The chemical problem at this site on the anti-sigma F factor antagonist from an unclassified Eubacteriales bacterium was a mixed, mostly helical surface. Leucine, isoleucine and valine offered grease to bury, glycines left backbone exposed, and nearby serines and charged residues needed either water or polar partners.

Target sequence: MKLVYKCIGKNMVVKFIGEIDHHQSKTVREEIDSVIYNDNIKNIIFDFSNVDFMDSSGIGMILGRYKKVEDKDGKIFLVNVRGNLDDIFKISGLYSVAQKYNTVSEALEVV

Starting nanobody, numbered sequentially: EVQLQASGGGLVQAGGSLRLSCAASRSISDFAAMGWYRQAPGKQRELVASIFLDIANLYPDSVKGRFAISRDNAENTVYLQMNSLKPEDTAVYYCNTLDRSNRVFWGQGTQVTVSS

Modelled complex:
Amino acid sequence: MKLVYKCIGKNMVVKFIGEIDHHQSKTVREEIDSVIYNDNIKNIIFDFSNVDFMDSSGIGMILGRYKKVEDKDGKIFLVNVRGNLDDIFKISGLYSVAQKYNTVSEALEVV
Amino acid sequence: EVQLQASGGGLVQAGGSLRLSCAASRSISDFAAMGWYRQAPGKQRELVASIFLDIANLYPDSVKGRFAISRDNAENTVYLQMNSLKPEDTAVYYCNTLDRSNRVFWGQGTQVTVSS
Repeated sequence: MKLVYKCIGKNMVVKFIGEIDHHQSKTVREEIDSVIYNDNIKNIIFDFSNVDFMDSSGIGMILGRYKKVEDKDGKIFLVNVRGNLDDIFKISGLYSVAQKYNTVSEALEVV
Repeated sequence: EVQLQASGGGLVQAGGSLRLSCAASRSISDFAAMGWYRQAPGKQRELVASIFLDIANLYPDSVKGRFAISRDNAENTVYLQMNSLKPEDTAVYYCNTLDRSNRVFWGQGTQVTVSS
């Protein structure tokens, strides 16, 4: 699994390549947290275009980033969520704190 | 396999409170999430509350500030405290679990009826 990101102002667009499991989640958290701090990131857009599966540790990673940006009114956006991943995000309650959009461009229009 | 037993439903006046319980047949520390959903007649089942690991309690805006989810690991039980109840909270309430492999288990529902 690999993380690719791009910063646009205070927005971090994060793309995952491969599966996100327990073994990978710590490294992903640390990398994102470093960018949030160093670039004073307010909003995070997670792009799941290359992700078909995510376990509970991956969902926990997303929720942890919500907690990190919450106190500065930052938002979490989830884009390109398909199939079974969308179902998991619904049942876990993730959409109660993160906003779903179809594309990165759509999410960036509302930041 | 897990069995979930929801209880505590009933008739309550608007503005009142009610506490639902969901007892699990196995240790609730084995699950990634436990939650409450409700379904009113003619509507889709909707999330009411979710507790995800030790990380977050999650609520939709319609109940935020009025409902609180909690758990008791020693009793293998998850609770939903419902305060300031409104007639629109009338529904069958279901508890569920999500295991760490994302399998979902549902309990039988308990009826909550809020009279005006």

All structures and binding outcomes here were computer predictions, not measurements. Each variant was compared with the baseline, the best design up to that point.

## Variant 1: A56G

The binder's A56, in CDR2, only grazed target K67. A56G was predicted to reduce binding. No reliable pose emerged, and such a faint contact did not explain the loss.

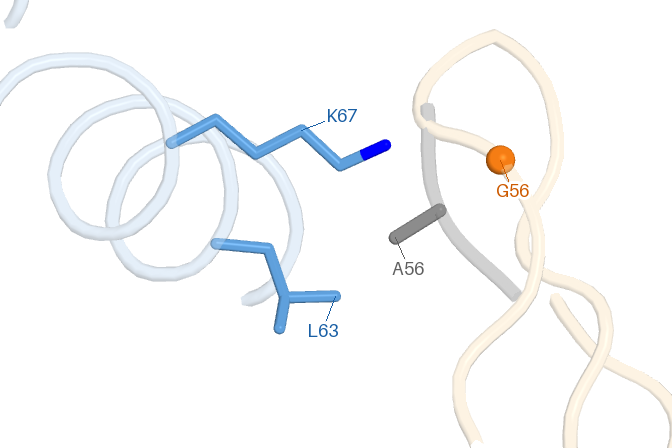
A56G near target L63 and K67, with the old side chain gray, the new one orange and target residues blue. Each close-up shows one of several predicted models, with close polar atoms joined by dashes; the text goes by what most predictions agree on, which may be fewer bonds.

## Variant 2: A32T

In CDR1, A32 brushed target S56. Basically, A32T pushed predicted binding downward. The complex could not be modelled confidently, but threonine's branch may have needed more room than alanine's methyl.

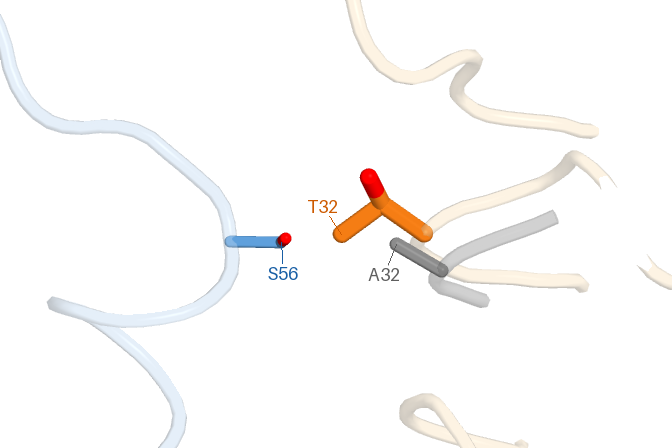
A32T beside target S56.

## Variant 3: I55V, L58I, N102V

In CDR2, I55 lay against target G60 and L63, and L58 against target L63, G93 and V97. In CDR3, N102 touched target I88 and hydrogen-bonded to the target's M54 backbone. Carrying all three mutations, the nanobody was modelled as a stronger binder and became the baseline.

V55 kept the same partners, I58 traded target G93 for Y66, and V102 gave up the hydrogen bond while packing on target D55 and I88. Binder A56 now leaned on target K67, and framework K64 gained a hydrogen bond to target Y66 and a salt bridge with E70. Binder S50 lost its bond to the target's S92 backbone, and F52 left target S56 and S92. The nanobody apparently reseated itself, and no single mutation could take the credit.

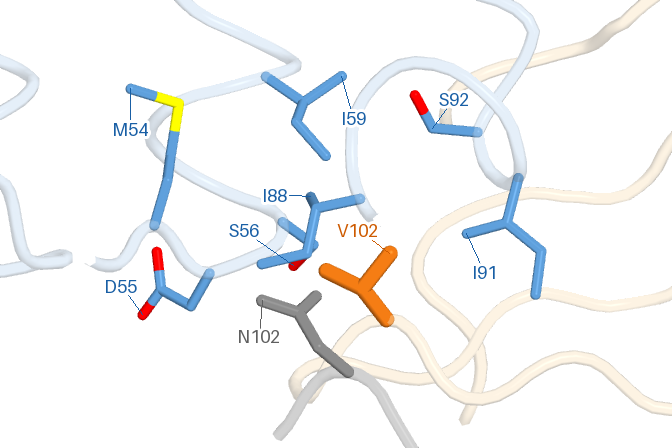
N102V among target M54, D55, I88 and their neighbours.

## Variant 4: A56G

This time, binder A56 started out resting on target K67. The A56G variant looked stronger in the model and was carried forward.

G56 made no lasting contact, but the binder's N57 backbone hydrogen-bonded to target K67, F52 regained target S56, and Y37 reached target G93. Glycine perhaps let CDR2 settle in a way the starting design could not support, since the same mutation had lost there.

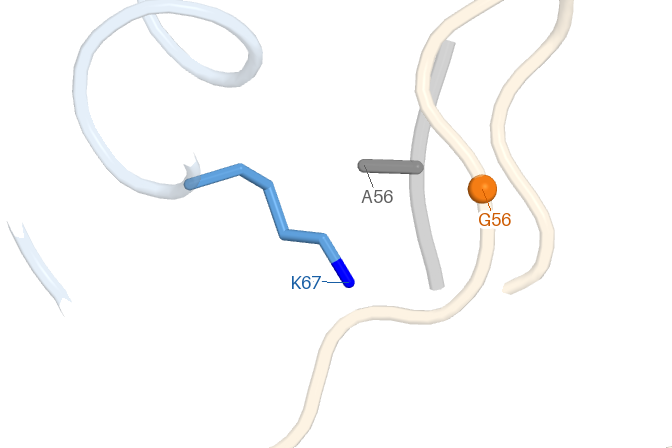
A56G beside target K67.

## Variant 5: A32L

Binder A32 still only skimmed target S56. The A32L variant was one to drop, with far worse predicted binding. It gave no trustworthy pose. Together with threonine, this suggested little spare room, however light alanine's contact looked.

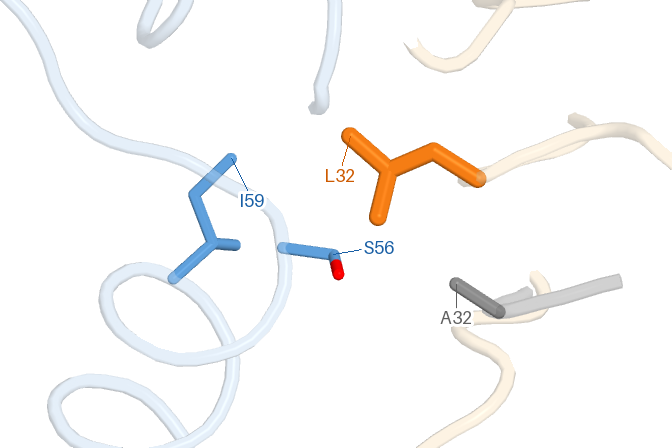
A32L near target S56 and I59.

## Variant 6: L98N, D99S, R100A

In CDR3, L98 sat against target S92, D99 grazed target S56, and R100 hydrogen-bonded to that same serine through its backbone. In this variant, the predicted interaction was greatly weakened. No dependable pose remained. Losing leucine's packing or reshaping the loop could have done it, but the mutations could not be separated.

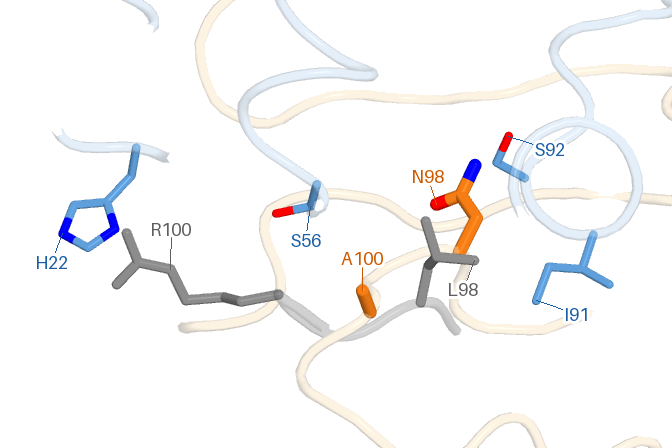
R100A and L98N laid onto the earlier design's pose, near target H22, S56, I91 and S92.

## Variant 7: F52L

The CDR2 ring of F52 spanned target S56, I59, G60 and L63. F52L sharply reduced predicted binding and left the pose uncertain. Leucine was still greasy, but probably could not replace a flat face lying over the helix at a glycine.

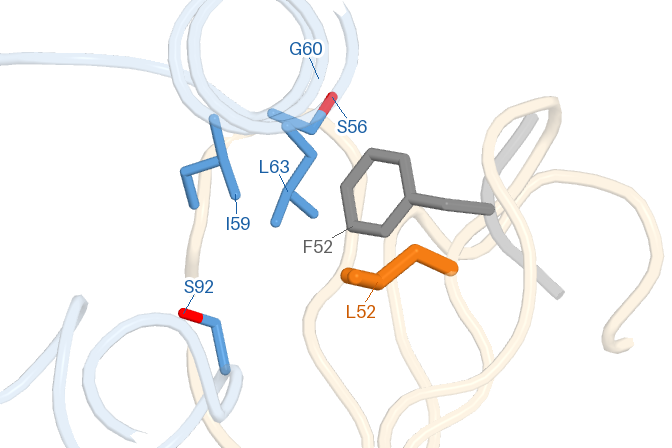
F52L facing target S56, I59, G60, L63 and S92.

## Variant 8: F52Q, D99S, R100Q

Binder F52 covered that helical patch, while D99 and R100 met target S56. Together, these mutations pushed computed binding down.

Q52 reached only target L63, whereas S99 and Q100 preserved their predecessors' contacts. The missing ring was the likeliest cause, though it was not isolated, and the contacts did not explain why this set suffered less than F52L.

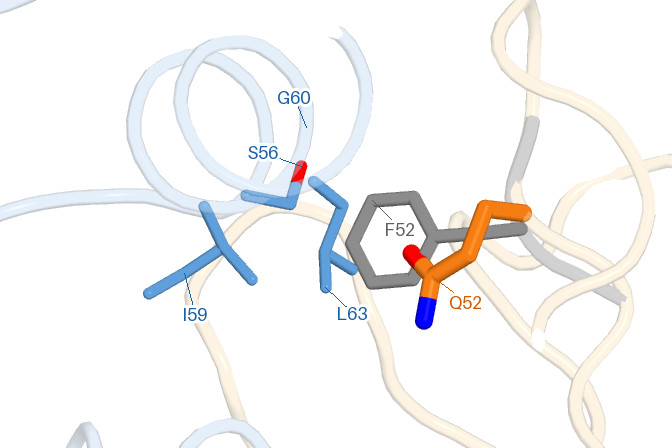
F52Q opposite target S56, I59, G60 and L63.

## Variant 9: F52Y

Again the starting point was binder F52, lying across the target helix from S56 to L63. Carrying F52Y, the nanobody was expected to bind about as well as the baseline, which stayed.

Y52 kept the packing and added a hydrogen bond to the target's S56 backbone. The ring seemed to be what mattered, and the new bond may only have repaid the cost of taking the hydroxyl out of water.

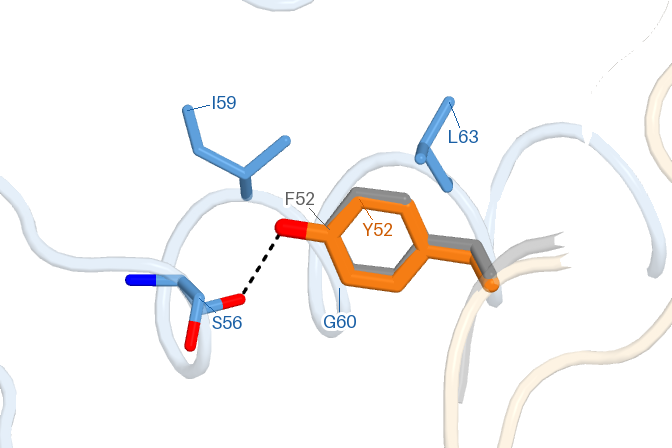
F52Y with target S56, I59, G60 and L63.

## Variant 10: L98I

Binder L98 rested on target S92. The L98I variant seemed no different in the model and was not adopted. I98 made the same contact, so either aliphatic shape apparently served.

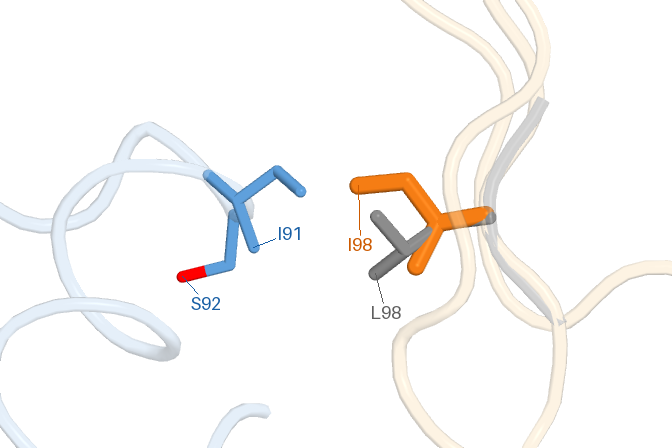
L98I near target I91 and S92.

## Variant 11: I58K

Binder I58 nestled among target L63, Y66, K67 and V97. I58K was a discard, predicted to bind far worse. No convincing pose was found. Lysine would presumably have put a charge into a greasy patch, next to the target's own positive K67.

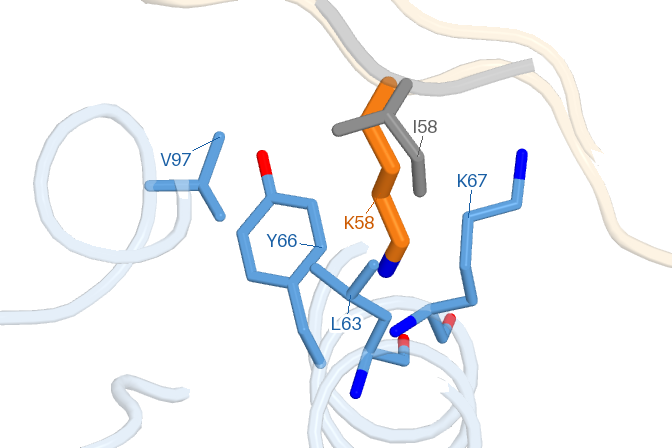
I58K laid onto the earlier design's pose, among target L63, Y66, K67 and V97.

## Variant 12: V55L

Binder V55 sat against target G60 and L63. With V55L, the modelled interaction was much weakened. L55 kept those partners and also reached target G64, so more contact did not mean a better fit. Valine and the original isoleucine both branch next to the backbone, which perhaps suited this spot better.

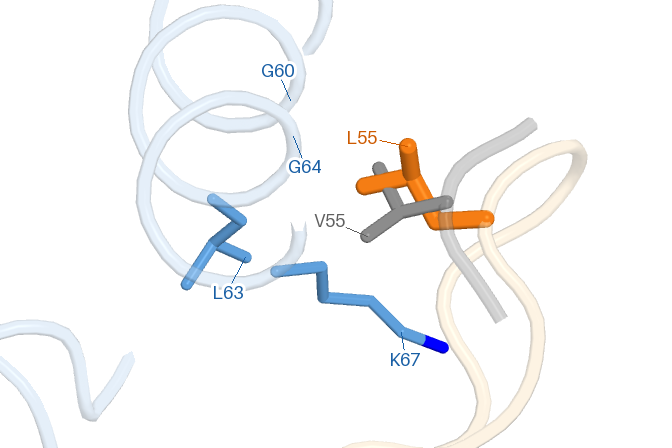
V55L near target G60, L63, G64 and K67.

## Variant 13: V55R

Arginine next replaced binder V55, the residue covering target G60 and L63. This cut predicted binding severely, with no settled pose. A long, charged side chain was probably a poor match for a close, nonpolar contact.

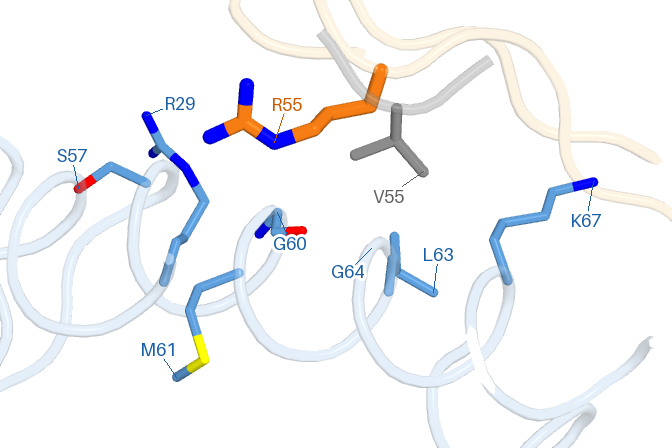
V55R amid target R29, G60, L63, K67 and their neighbours.

## Variant 14: R100T

Binder R100 held target S56 through main-chain hydrogen bonds. R100T moved predicted binding essentially nowhere, and the baseline stayed. T100 retained those bonds, as Q100 had, suggesting they did not need arginine's side chain.

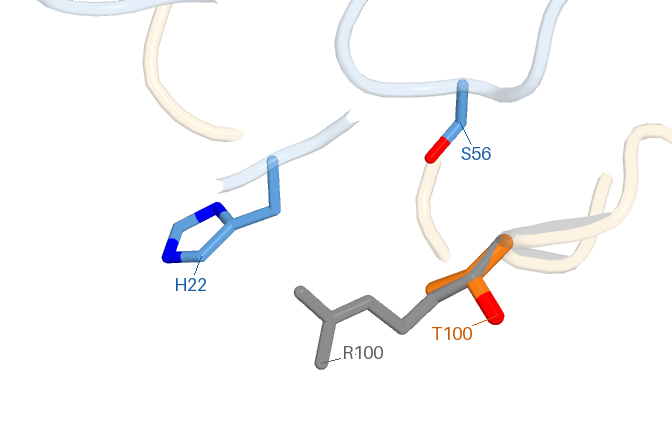
R100T near target H22 and S56.

## Variant 15: V104P

In CDR3, V104 leaned on target I91. Carrying V104P, the nanobody was predicted to bind more strongly, and it became the baseline.

P104 still touched target I91. Binder V102 shifted from target I91 to S92, and Y37 lost target G93. Those exchanges did not clearly explain the gain, though proline may have stiffened the loop in a useful shape.

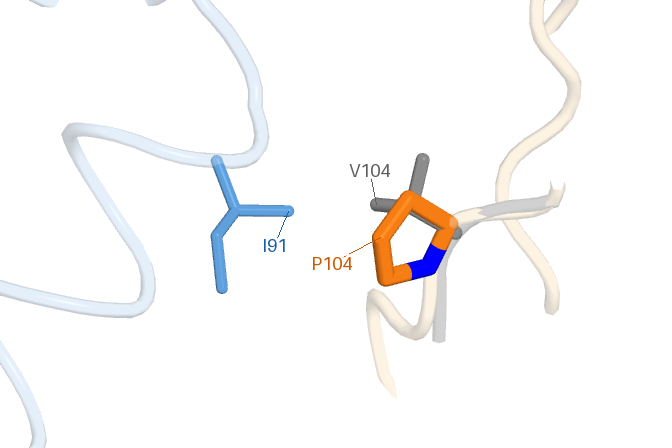
V104P beside target I91.

## Variant 16: N57Q

The backbone of binder N57 hydrogen-bonded to target K67. The N57Q variant looked equivalent in the model and was not kept. Q57 preserved the bond, as suited a main-chain interaction. Binder V55 also gained packing and a backbone hydrogen bond with target K67, without evident benefit.

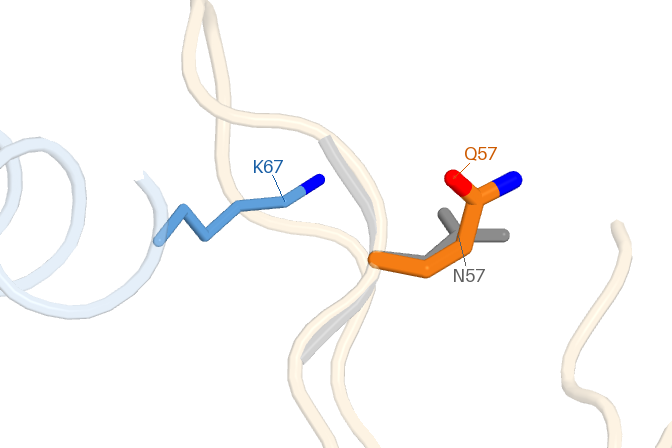
N57Q beside target K67.

## What the predictions favored

The best design was variant 15, carrying I55V, A56G, L58I, N102V and V104P. It had a confidently modelled interface and far better predicted binding than the start.

Final sequence: EVQLQASGGGLVQAGGSLRLSCAASRSISDFAAMGWYRQAPGKQRELVASIFLDVGNIYPDSVKGRFAISRDNAENTVYLQMNSLKPEDTAVYYCNTLDRSVRPFWGQGTQVTVSS

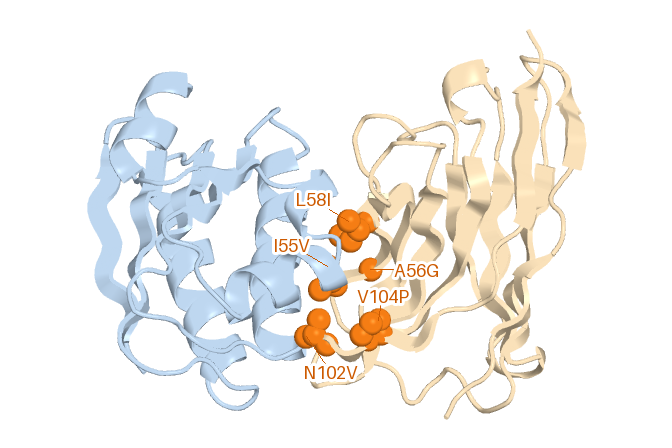
The final complex, with the target pale blue, the binder pale orange and side chains that differ from the start as orange spheres.

The predictions favored shape-matched nonpolar cover around target G60 and L63: an aromatic ring at binder position 52, a compact branched residue at 55, and an aliphatic one at 58. Glycine at 56 helped only after the triple mutation. Near target I88, I91 and S92, the favored binder had leucine or isoleucine at 98, valine at 102 and proline at 104.

Polar anchors included binder K64 with target Y66 and E70, and the binder backbone at 57 and 100 with target K67 and S56, respectively. Those two positions tolerated some side-chain change. The predictions argued against enlarging binder A32, removing the ring at 52, putting leucine at 55, or placing a positive charge at 55 or 58.